Designing a nanobody against a Rhodobacterales DUF1330 protein

A threonine on one of the target's strands lay at the heart of the binding site, with the middle of the nanobody's CDR3 loop gathered around it. The target was a DUF1330 domain-containing protein from Rhodobacterales, and the binder was a nanobody of 121 residues. Binding was never measured, and all structures and outcomes here are computed predictions.

Target sequence: MKKETKMSVLVFALTTPNPNDIEALNIYIGTTKPLLEEVGAEIIQGFEISQTIVGEALPDVVTIVRYPDRAAVDRVFESTEYHALRSIRERAFLKYQIGLVLEQPSQTELNSQPPA

Starting nanobody: DVQLVESGGGLVQAGGSLRLSCAASGFTFSSAYSYWGRQAPGKGREWVSFISNPDGSTAYASSVKGRFTISRDNAKNTLYLQMNNLKPEDTALYYCAKLSMRTMFDASFSWGQGTQVTVSS

Computed backbone of the complex, before any changes:
């Protein structure tokens, strides 16, 4: 009631930096990190992909961010600051894909839900 | 314990050639993003050439394209920069670097102390 458990939302990013434009990369990072902090988002995991084994070449860097709720995701990606970065983002990254992680109910939640 | 050691610099007349070497320990060039950068006196660092891993795709700053060639020797764990048709404006401290991006929000570089290239007119 006065305290509500919110469902955190995971967002993952697949990116390949543009090594020819470090200035744009720094501007992108300097603008977007404060946006994440403002909404309480936390960067929880990152990886560099060393090789694509199967399929089309993967972007080089994986980043996973936890947002406190879906509204926090929308506040970042719909912000004036984020939209103003379009040209910088296109210079900073050769590949840039952002996705929401589909949440699955726990087995306990599935068993307690009434049939459709 | 990443260590990068550059060599091969020196004094050369304009139009001449040099080959720079960068020996690495603590990682392998075959599994990392690597580049050559340079810093002229009183100026900021400038990237020169990049080689991606594992596919070995290369890129060059427009000021050196067609004159410089980046390469690596995986057996020796060594990165090279072949510099041809050198110009006085190429005078700088040249260093090799490894890019580490643990996330898209963190770009950091490990680099060596560099090797001086001086091109006289």
């Amino acid at each position: 009631m006065k305290k509500e458990t919110k469902m955190s939302v995971l967002v993952f990013a697949l990116t390949t930096p543009n090594p020819n434009d470090i200035e744009a990369l720094n501007i992108y990072i300097g603008t977007t990190k404060p946006l994440l902090e403002e909404v309480g988002a936390e960067i929880i995991q990152g990886f560099e992909i060393s090789q694509t084994i199967v399929g089309e070449a993967l972007p080089d860097v994986v980043t996973i961010v936890r947002y406190p709720d879906r509204a926090a995701v929308d506040r970042v990606f719909e912000s004036t600051e984020y939209h103003a970065l379009r040209s910088i983002r296109e210079r900073a990254f050769l590949k840039y894909q952002i996705g929401l992680v589909l949440e699955q109910p726990s087995q306990t939640e599935l068993n307690s839900q009434p049939p459709a | 314990d990443v260590q990068l050691v550059e060599s091969g610099g020196g004094l050369v007349q304009a139009g001449g050639s040099l080959r720079l070497s960068c020996a690495a320990s603590g990682f392998t060039f075959s599994s990392a993003y690597s580049y050559w950068g340079r810093q002229a006196p009183g100026k900021g660092r400038e990237w020169v050439s990049f080689i991606s891993n594992p596919d070995g795709s290369t890129a060059y700053a427009s000021s050196v394209k067609g004159r410089f060639t980046i390469s690596r020797d995986n057996a020796k764990n060594t990165l090279y920069l072949q510099m041809n048709n050198l110009k006085p404006e190429d005078t700088a401290l040249y260093y090799c670097a490894k890019l580490s991006m643990r996330t898209m929000f963190d770009a950091s570089f490990s680099w060596g102390q560099g090797t001086q290239v001086t091109v006289s007119s």

Residues are numbered sequentially along each chain, without an antibody numbering scheme, which makes that threonine T63. Each trial edited the running best, which at first was the starting nanobody.

Trial 1. M104A shortened a CDR3 methionine that nestled among target T15, Y28, T63, F93 and Y96, its backbone hydrogen-bonded to T63. In predicted binding, the variant underperformed the running best and was set aside. It could not be placed reliably on the target. A lone methyl group probably left much of this aromatic-lined pocket empty.

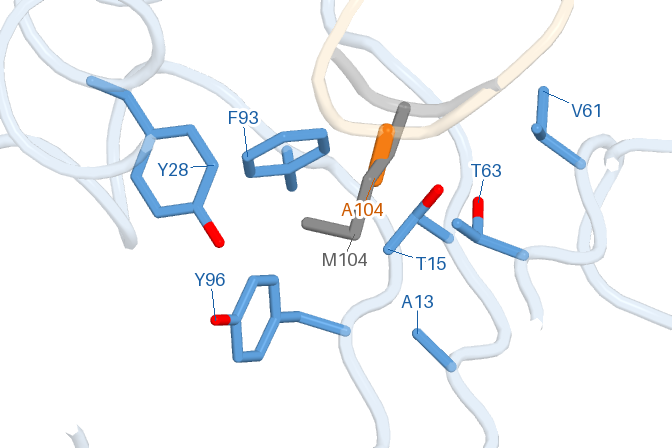
M104A with target A13, T15, Y28, V61, T63, F93 and Y96, showing the old side chain in gray, the new one in orange and target residues in blue. These views use one predicted model apiece and draw its polar contacts as dashes; the text counts only contacts that most of the models share.

Trial 2. A107L enlarged a CDR3 alanine that only grazed target L25. Binding held steady, per the model, and the edit was not kept. The leucine lay against target L25 and I29, a chemically suitable patch of helix, but the added nonpolar contact apparently counted for little here.

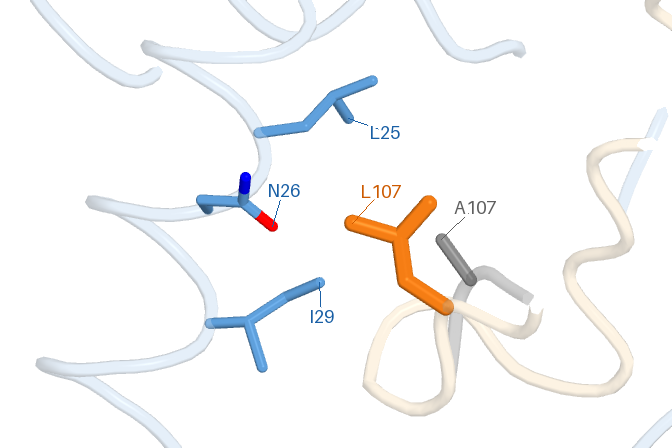
A107L with target L25, N26 and I29.

Trial 3. Y35D put an acid in place of a CDR1 tyrosine that brushed target I22. The complex was predicted to form about as readily, and the running best stood. The aspartate made only faint contact with target P19. In this design, position 35 seemed too loosely engaged for even a drastic change of chemistry to matter.

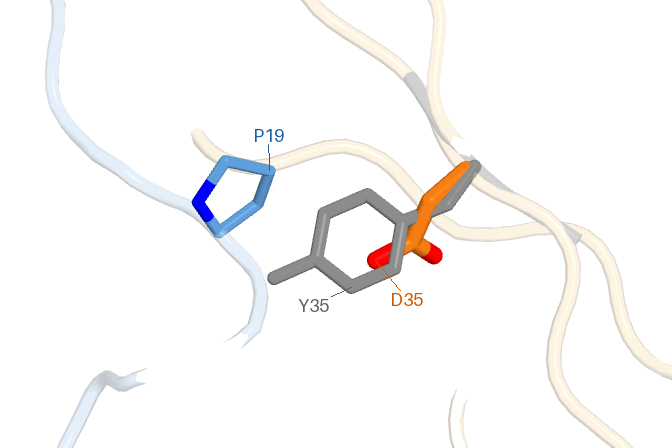
Y35D with target P19, the old binder laid onto the new pose.

Trial 4. M104I swapped the methionine in the pocket of target T15, Y28, T63, F93 and Y96 for a branched residue of similar bulk. Predicted binding worsened, so methionine stayed. No dependable pose emerged. Taken with M104A, this suggested that nonpolar character was not enough, and that the pocket suited the reach and flexibility of an unbranched chain.

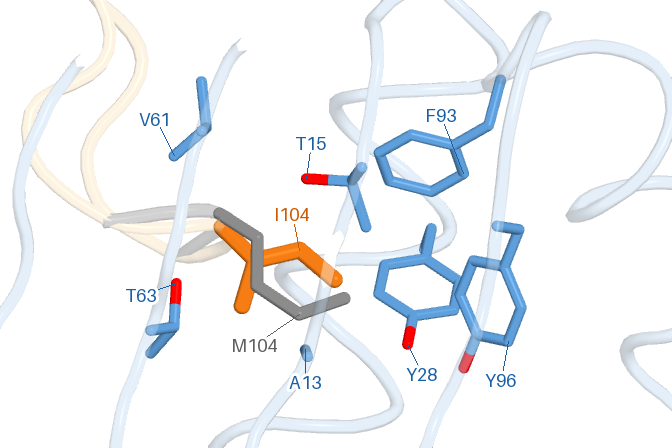
M104I with target A13, T15, Y28, V61, T63, F93 and Y96.

Trial 5. A107S added a hydroxyl to the alanine at the edge of target L25. The computed effect on binding was neutral, and alanine remained. Serine skimmed target N26 and I29 and, like alanine, was probably too short to engage the helix firmly.

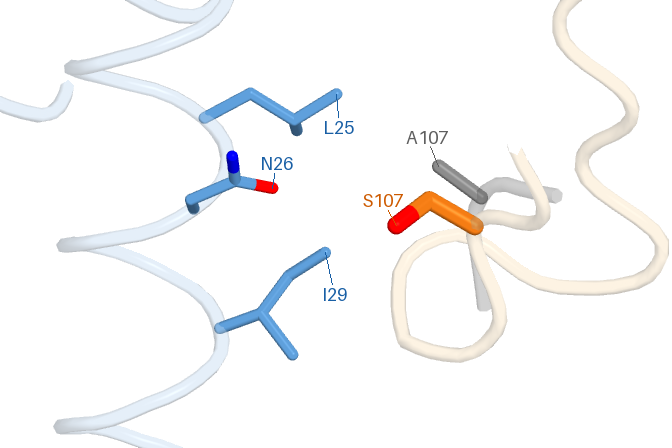
A107S with target L25, N26 and I29.

Trial 6. Y33W replaced a CDR1 tyrosine that leaned on target D60 and hydrogen-bonded to it. The substitution was neutral with respect to predicted affinity and was not carried forward. Tryptophan spread across target T16, P17 and D60 without the hydrogen bond, so broader packing may have offset the lost polar contact.

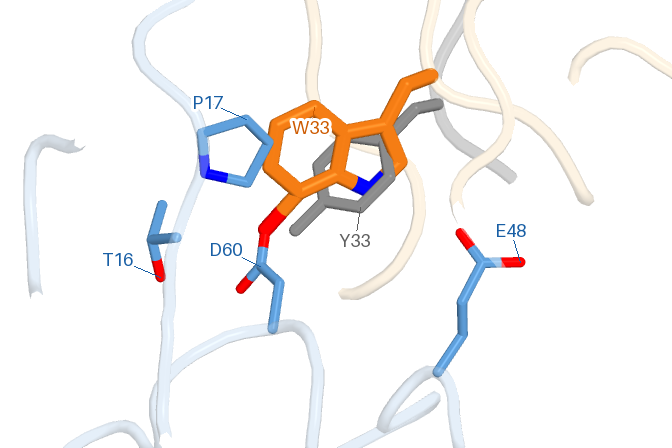
Y33W with target T16, P17, E48 and D60.

Trial 7. F50Y + P54A changed two CDR2 residues, a phenylalanine resting on target P19 and a proline resting on target S50. The variant's modelled binding paralleled the running best, and neither edit was kept. The tyrosine touched target P19 and L94, while the alanine met target I49 and D60 and made backbone hydrogen bonds to T52 and D60. Binder D55 also gained contact with target A57 and a salt bridge to target K95. These contacts did not explain the unchanged result, and the two edits' effects could not be separated.

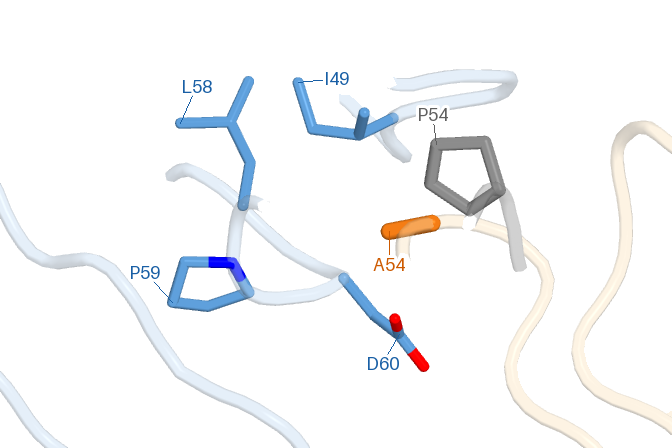
P54A with target I49, L58, P59 and D60, the old binder laid onto the new pose.

Trial 8. P54K exchanged the proline beside target S50 for a flexible, positively charged lysine. Binding rose, per the model, and this variant became the running best. The lysine lay against target D60. Positive charge near that acid was a plausible reason, though freeing the backbone from proline's ring may also have contributed.

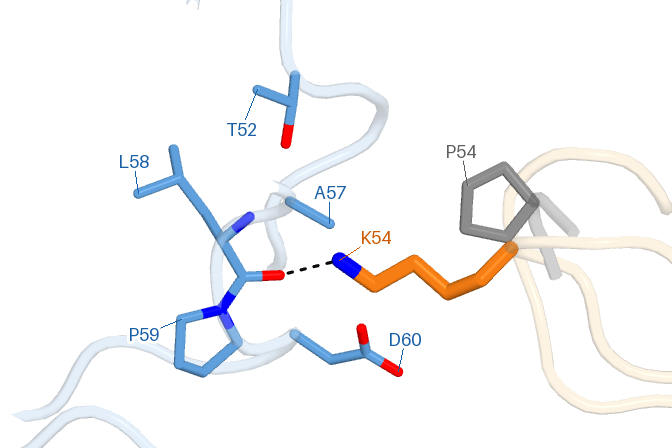
P54K with target T52, A57, L58, P59 and D60, the old binder laid onto the new pose.

Trial 9. S100R lengthened a CDR3 serine that scarcely reached target E48. The complex was expected to form about as readily, so serine was retained. The arginine packed against target E48 and formed a salt bridge with it. The cost of stripping water from both charges and ordering a long side chain may have cancelled the attraction.

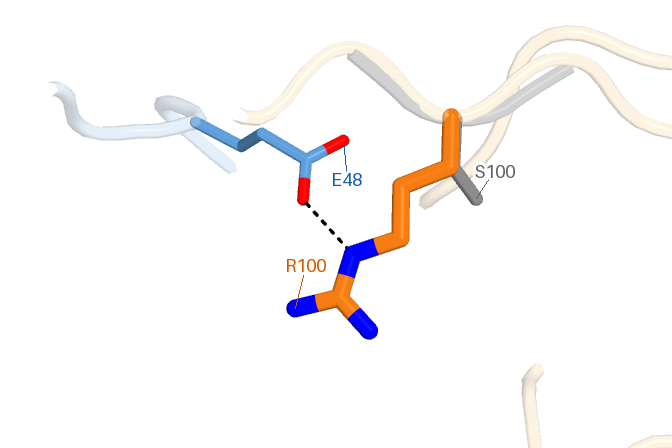
S100R with target E48.

Trial 10. L99M + A107L altered two lightly engaged CDR3 residues, the leucine near target P17 and I22 and the alanine near target L25 and I29. Predicted binding improved greatly, and both edits joined P54K in the running best. The methionine grazed target P17, P19, I22 and L25, and the new leucine settled on L25. Binder Y35 and W47 gained packing against target I22, while binder Y33 and K54 lost theirs against target P17 and D60, respectively. The interface may have reseated around target I22. Neither edit could take sole credit, since L99M was never tried alone and A107L had been neutral in a design lacking P54K.

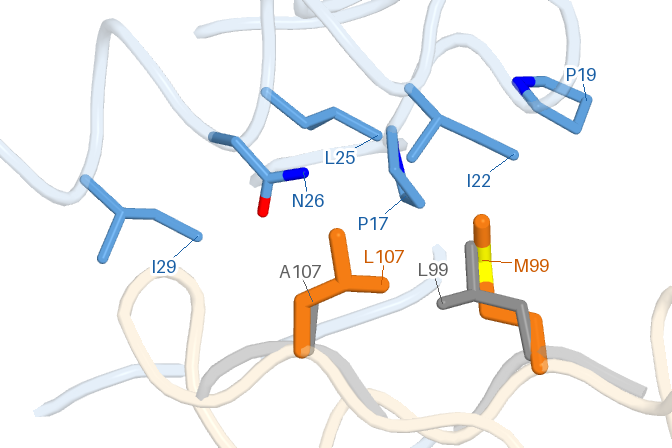
L99M + A107L with target P17, P19, I22, L25, N26 and I29.

Trial 11. Y35F removed the hydroxyl from a tyrosine that now packed against target P19 and I22 and hydrogen-bonded to the backbone of P19. The computed effect on binding was strongly negative, and tyrosine stayed. Phenylalanine kept only the packing with target P19. The hydroxyl had probably become an anchor as the interface shifted, which would explain why this position tolerated aspartate earlier yet was now sensitive to a much subtler edit.

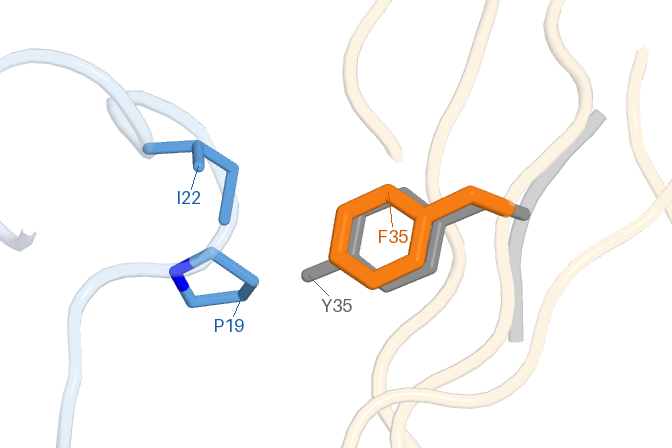
Y35F with target P19 and I22.

Trial 12. F109I replaced a CDR3 ring that sat on target I22. The substitution reduced predicted affinity and was dropped. Isoleucine still reached target I22, but binder Y35 lost both its contact there and its hydrogen bond, and binder Y33 came away from target P19. New contacts from binder W47 to target N20 and from binder M99 to target P17 apparently did not compensate. The ring may have helped hold CDR1 in position against the target.

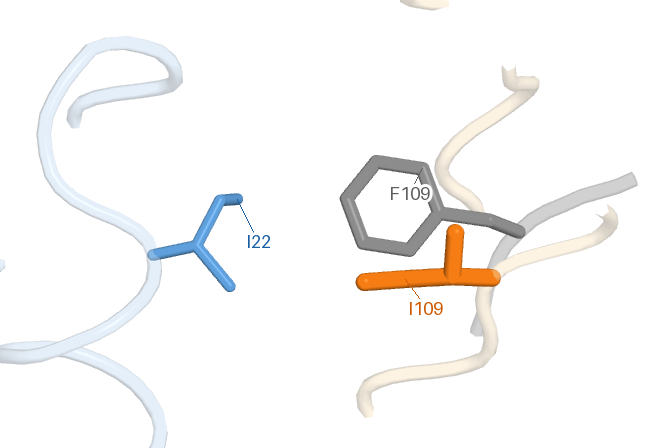
F109I with target I22.

Trial 13. L107F put an aromatic ring in place of the leucine on target L25. The variant's predicted binding underperformed the running best, which kept its leucine. Phenylalanine covered target I22, L25, N26 and I29, but binder Y35 and W47 lost their hold on I22. The larger side chain likely won its contacts at the expense of its neighbours.

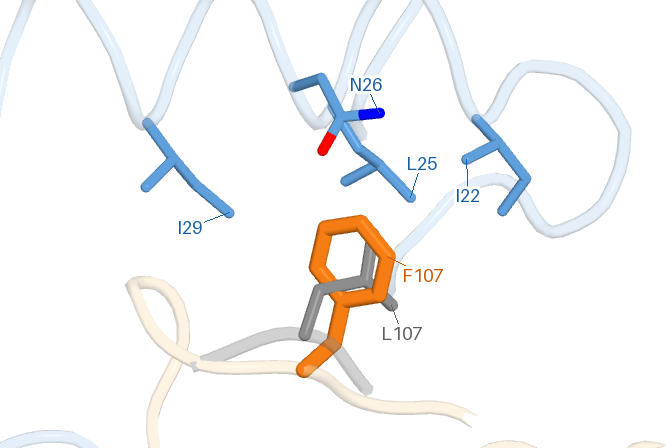
L107F with target I22, L25, N26 and I29.

Trial 14. F50Y, this time alone, added a hydroxyl to the CDR2 ring lying on target P19 and N20. Binding dropped, per the model, and the edit was discarded. The tyrosine packed only against target P19, with which binder Y33 lost contact. The hydroxyl may have disturbed a fit that was absent in trial 7, where the edit came with P54A in an earlier design.

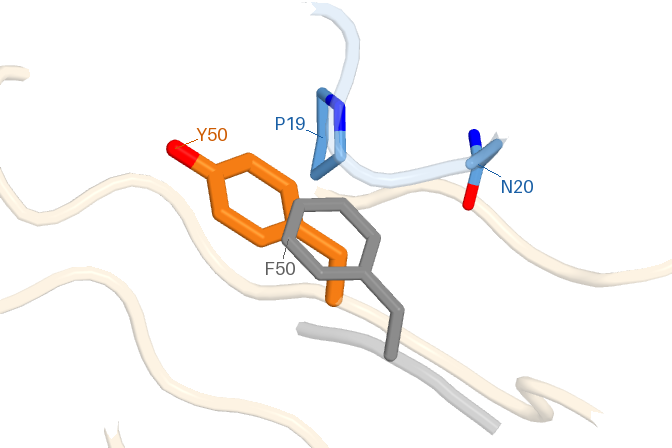
F50Y with target P19 and N20.

Trial 15. Y35L + T103I replaced the tyrosine engaging target P19 and I22, along with a CDR3 threonine set against target I43 and T63. The complex was predicted to form far less readily, and neither edit was kept. The pose was too uncertain to read contacts from. Given Y35F, losing the tyrosine could have been enough, so the effect of T103I remained unknown.

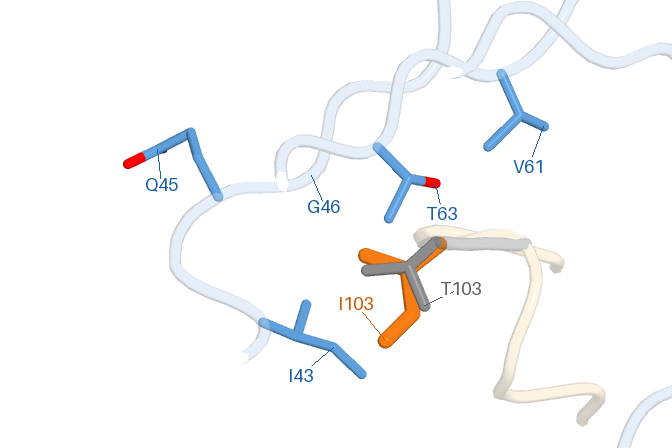
T103I with target I43, Q45, G46, V61 and T63.

Trial 16. F50R exchanged the ring on target P19 and N20 for a long, charged side chain. Modelled binding worsened, and phenylalanine stayed. Arginine kept both contacts and added a hydrogen bond to target N20, yet binder Y35 and W47 slipped off target I22. As in trial 14, a more polar residue here seemed to unsettle the surrounding packing.

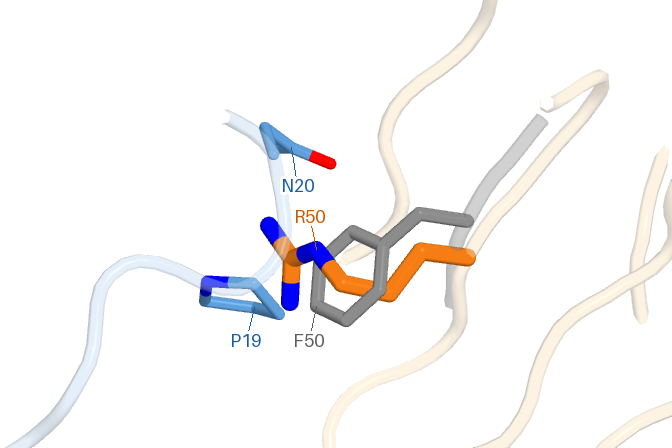
F50R with target P19 and N20.

Trial 17. S34M enlarged a CDR1 serine that had no consistent contact with the target. The predicted effect on binding was positive, and the variant became the running best. The methionine made no lasting contact either, although binder M99 now packed against target P19. Direct contacts did not explain the gain, but the new side chain may have steadied the loops from within the nanobody.

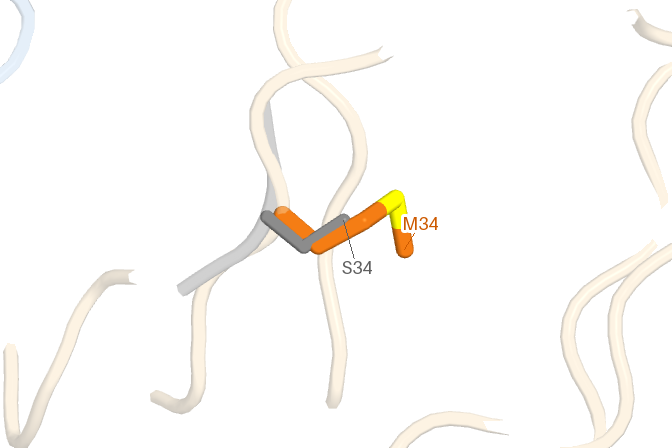
S34M, with no target residue close enough to be drawn.

The best design overall carried S34M + P54K + L99M + A107L. Its predicted binding was far better than that of the starting nanobody, and its interface was modelled with confidence.

Final nanobody: DVQLVESGGGLVQAGGSLRLSCAASGFTFSSAYMYWGRQAPGKGREWVSFISNKDGSTAYASSVKGRFTISRDNAKNTLYLQMNNLKPEDTALYYCAKMSMRTMFDLSFSWGQGTQVTVSS

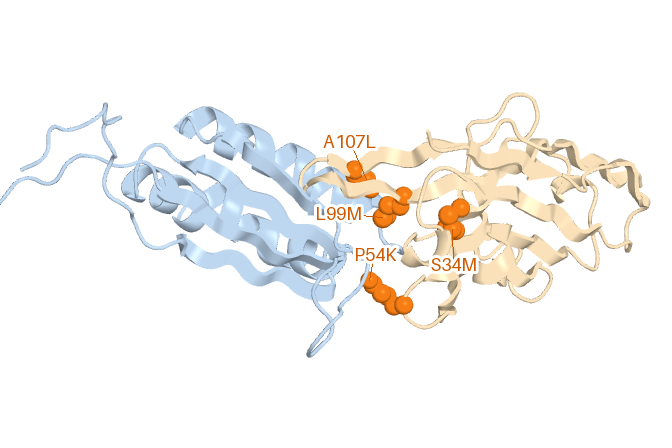
The whole final complex, with the target in pale blue, the binder in pale orange and the side chains that differ from the start as orange spheres.

Against this target, the predictions favored a largely nonpolar CDR3 secured by backbone hydrogen bonds, from binder M101 to target E48, binder R102 to target F47 and binder M104 to target T63. The pocket by target Y28, F93 and Y96 preferred a long, unbranched methionine at binder position 104. Beside it, binder T103 and F105 covered target I43 and T63, though neither was varied alone.

Around target P19, I22 and L25, the favored binder had a hydrogen-bonding tyrosine at 35, phenylalanines at 50 and 109, and methionine at 99 paired with leucine at 107. It also benefited from a lysine at 54, which formed a salt bridge with target D60 in the final model, and from a methionine at 34 that probably acted indirectly.

The predictions argued against shortening or branching binder M104. Once the packing around target I22 had formed, they also disfavored removing the hydroxyl at binder position 35, adding polarity at 50, placing a ring at 107 or removing the one at 109. Extra contacts at a single position often brought no predicted gain, and the favored designs kept the neighbouring side chains seated on target P19 and I22.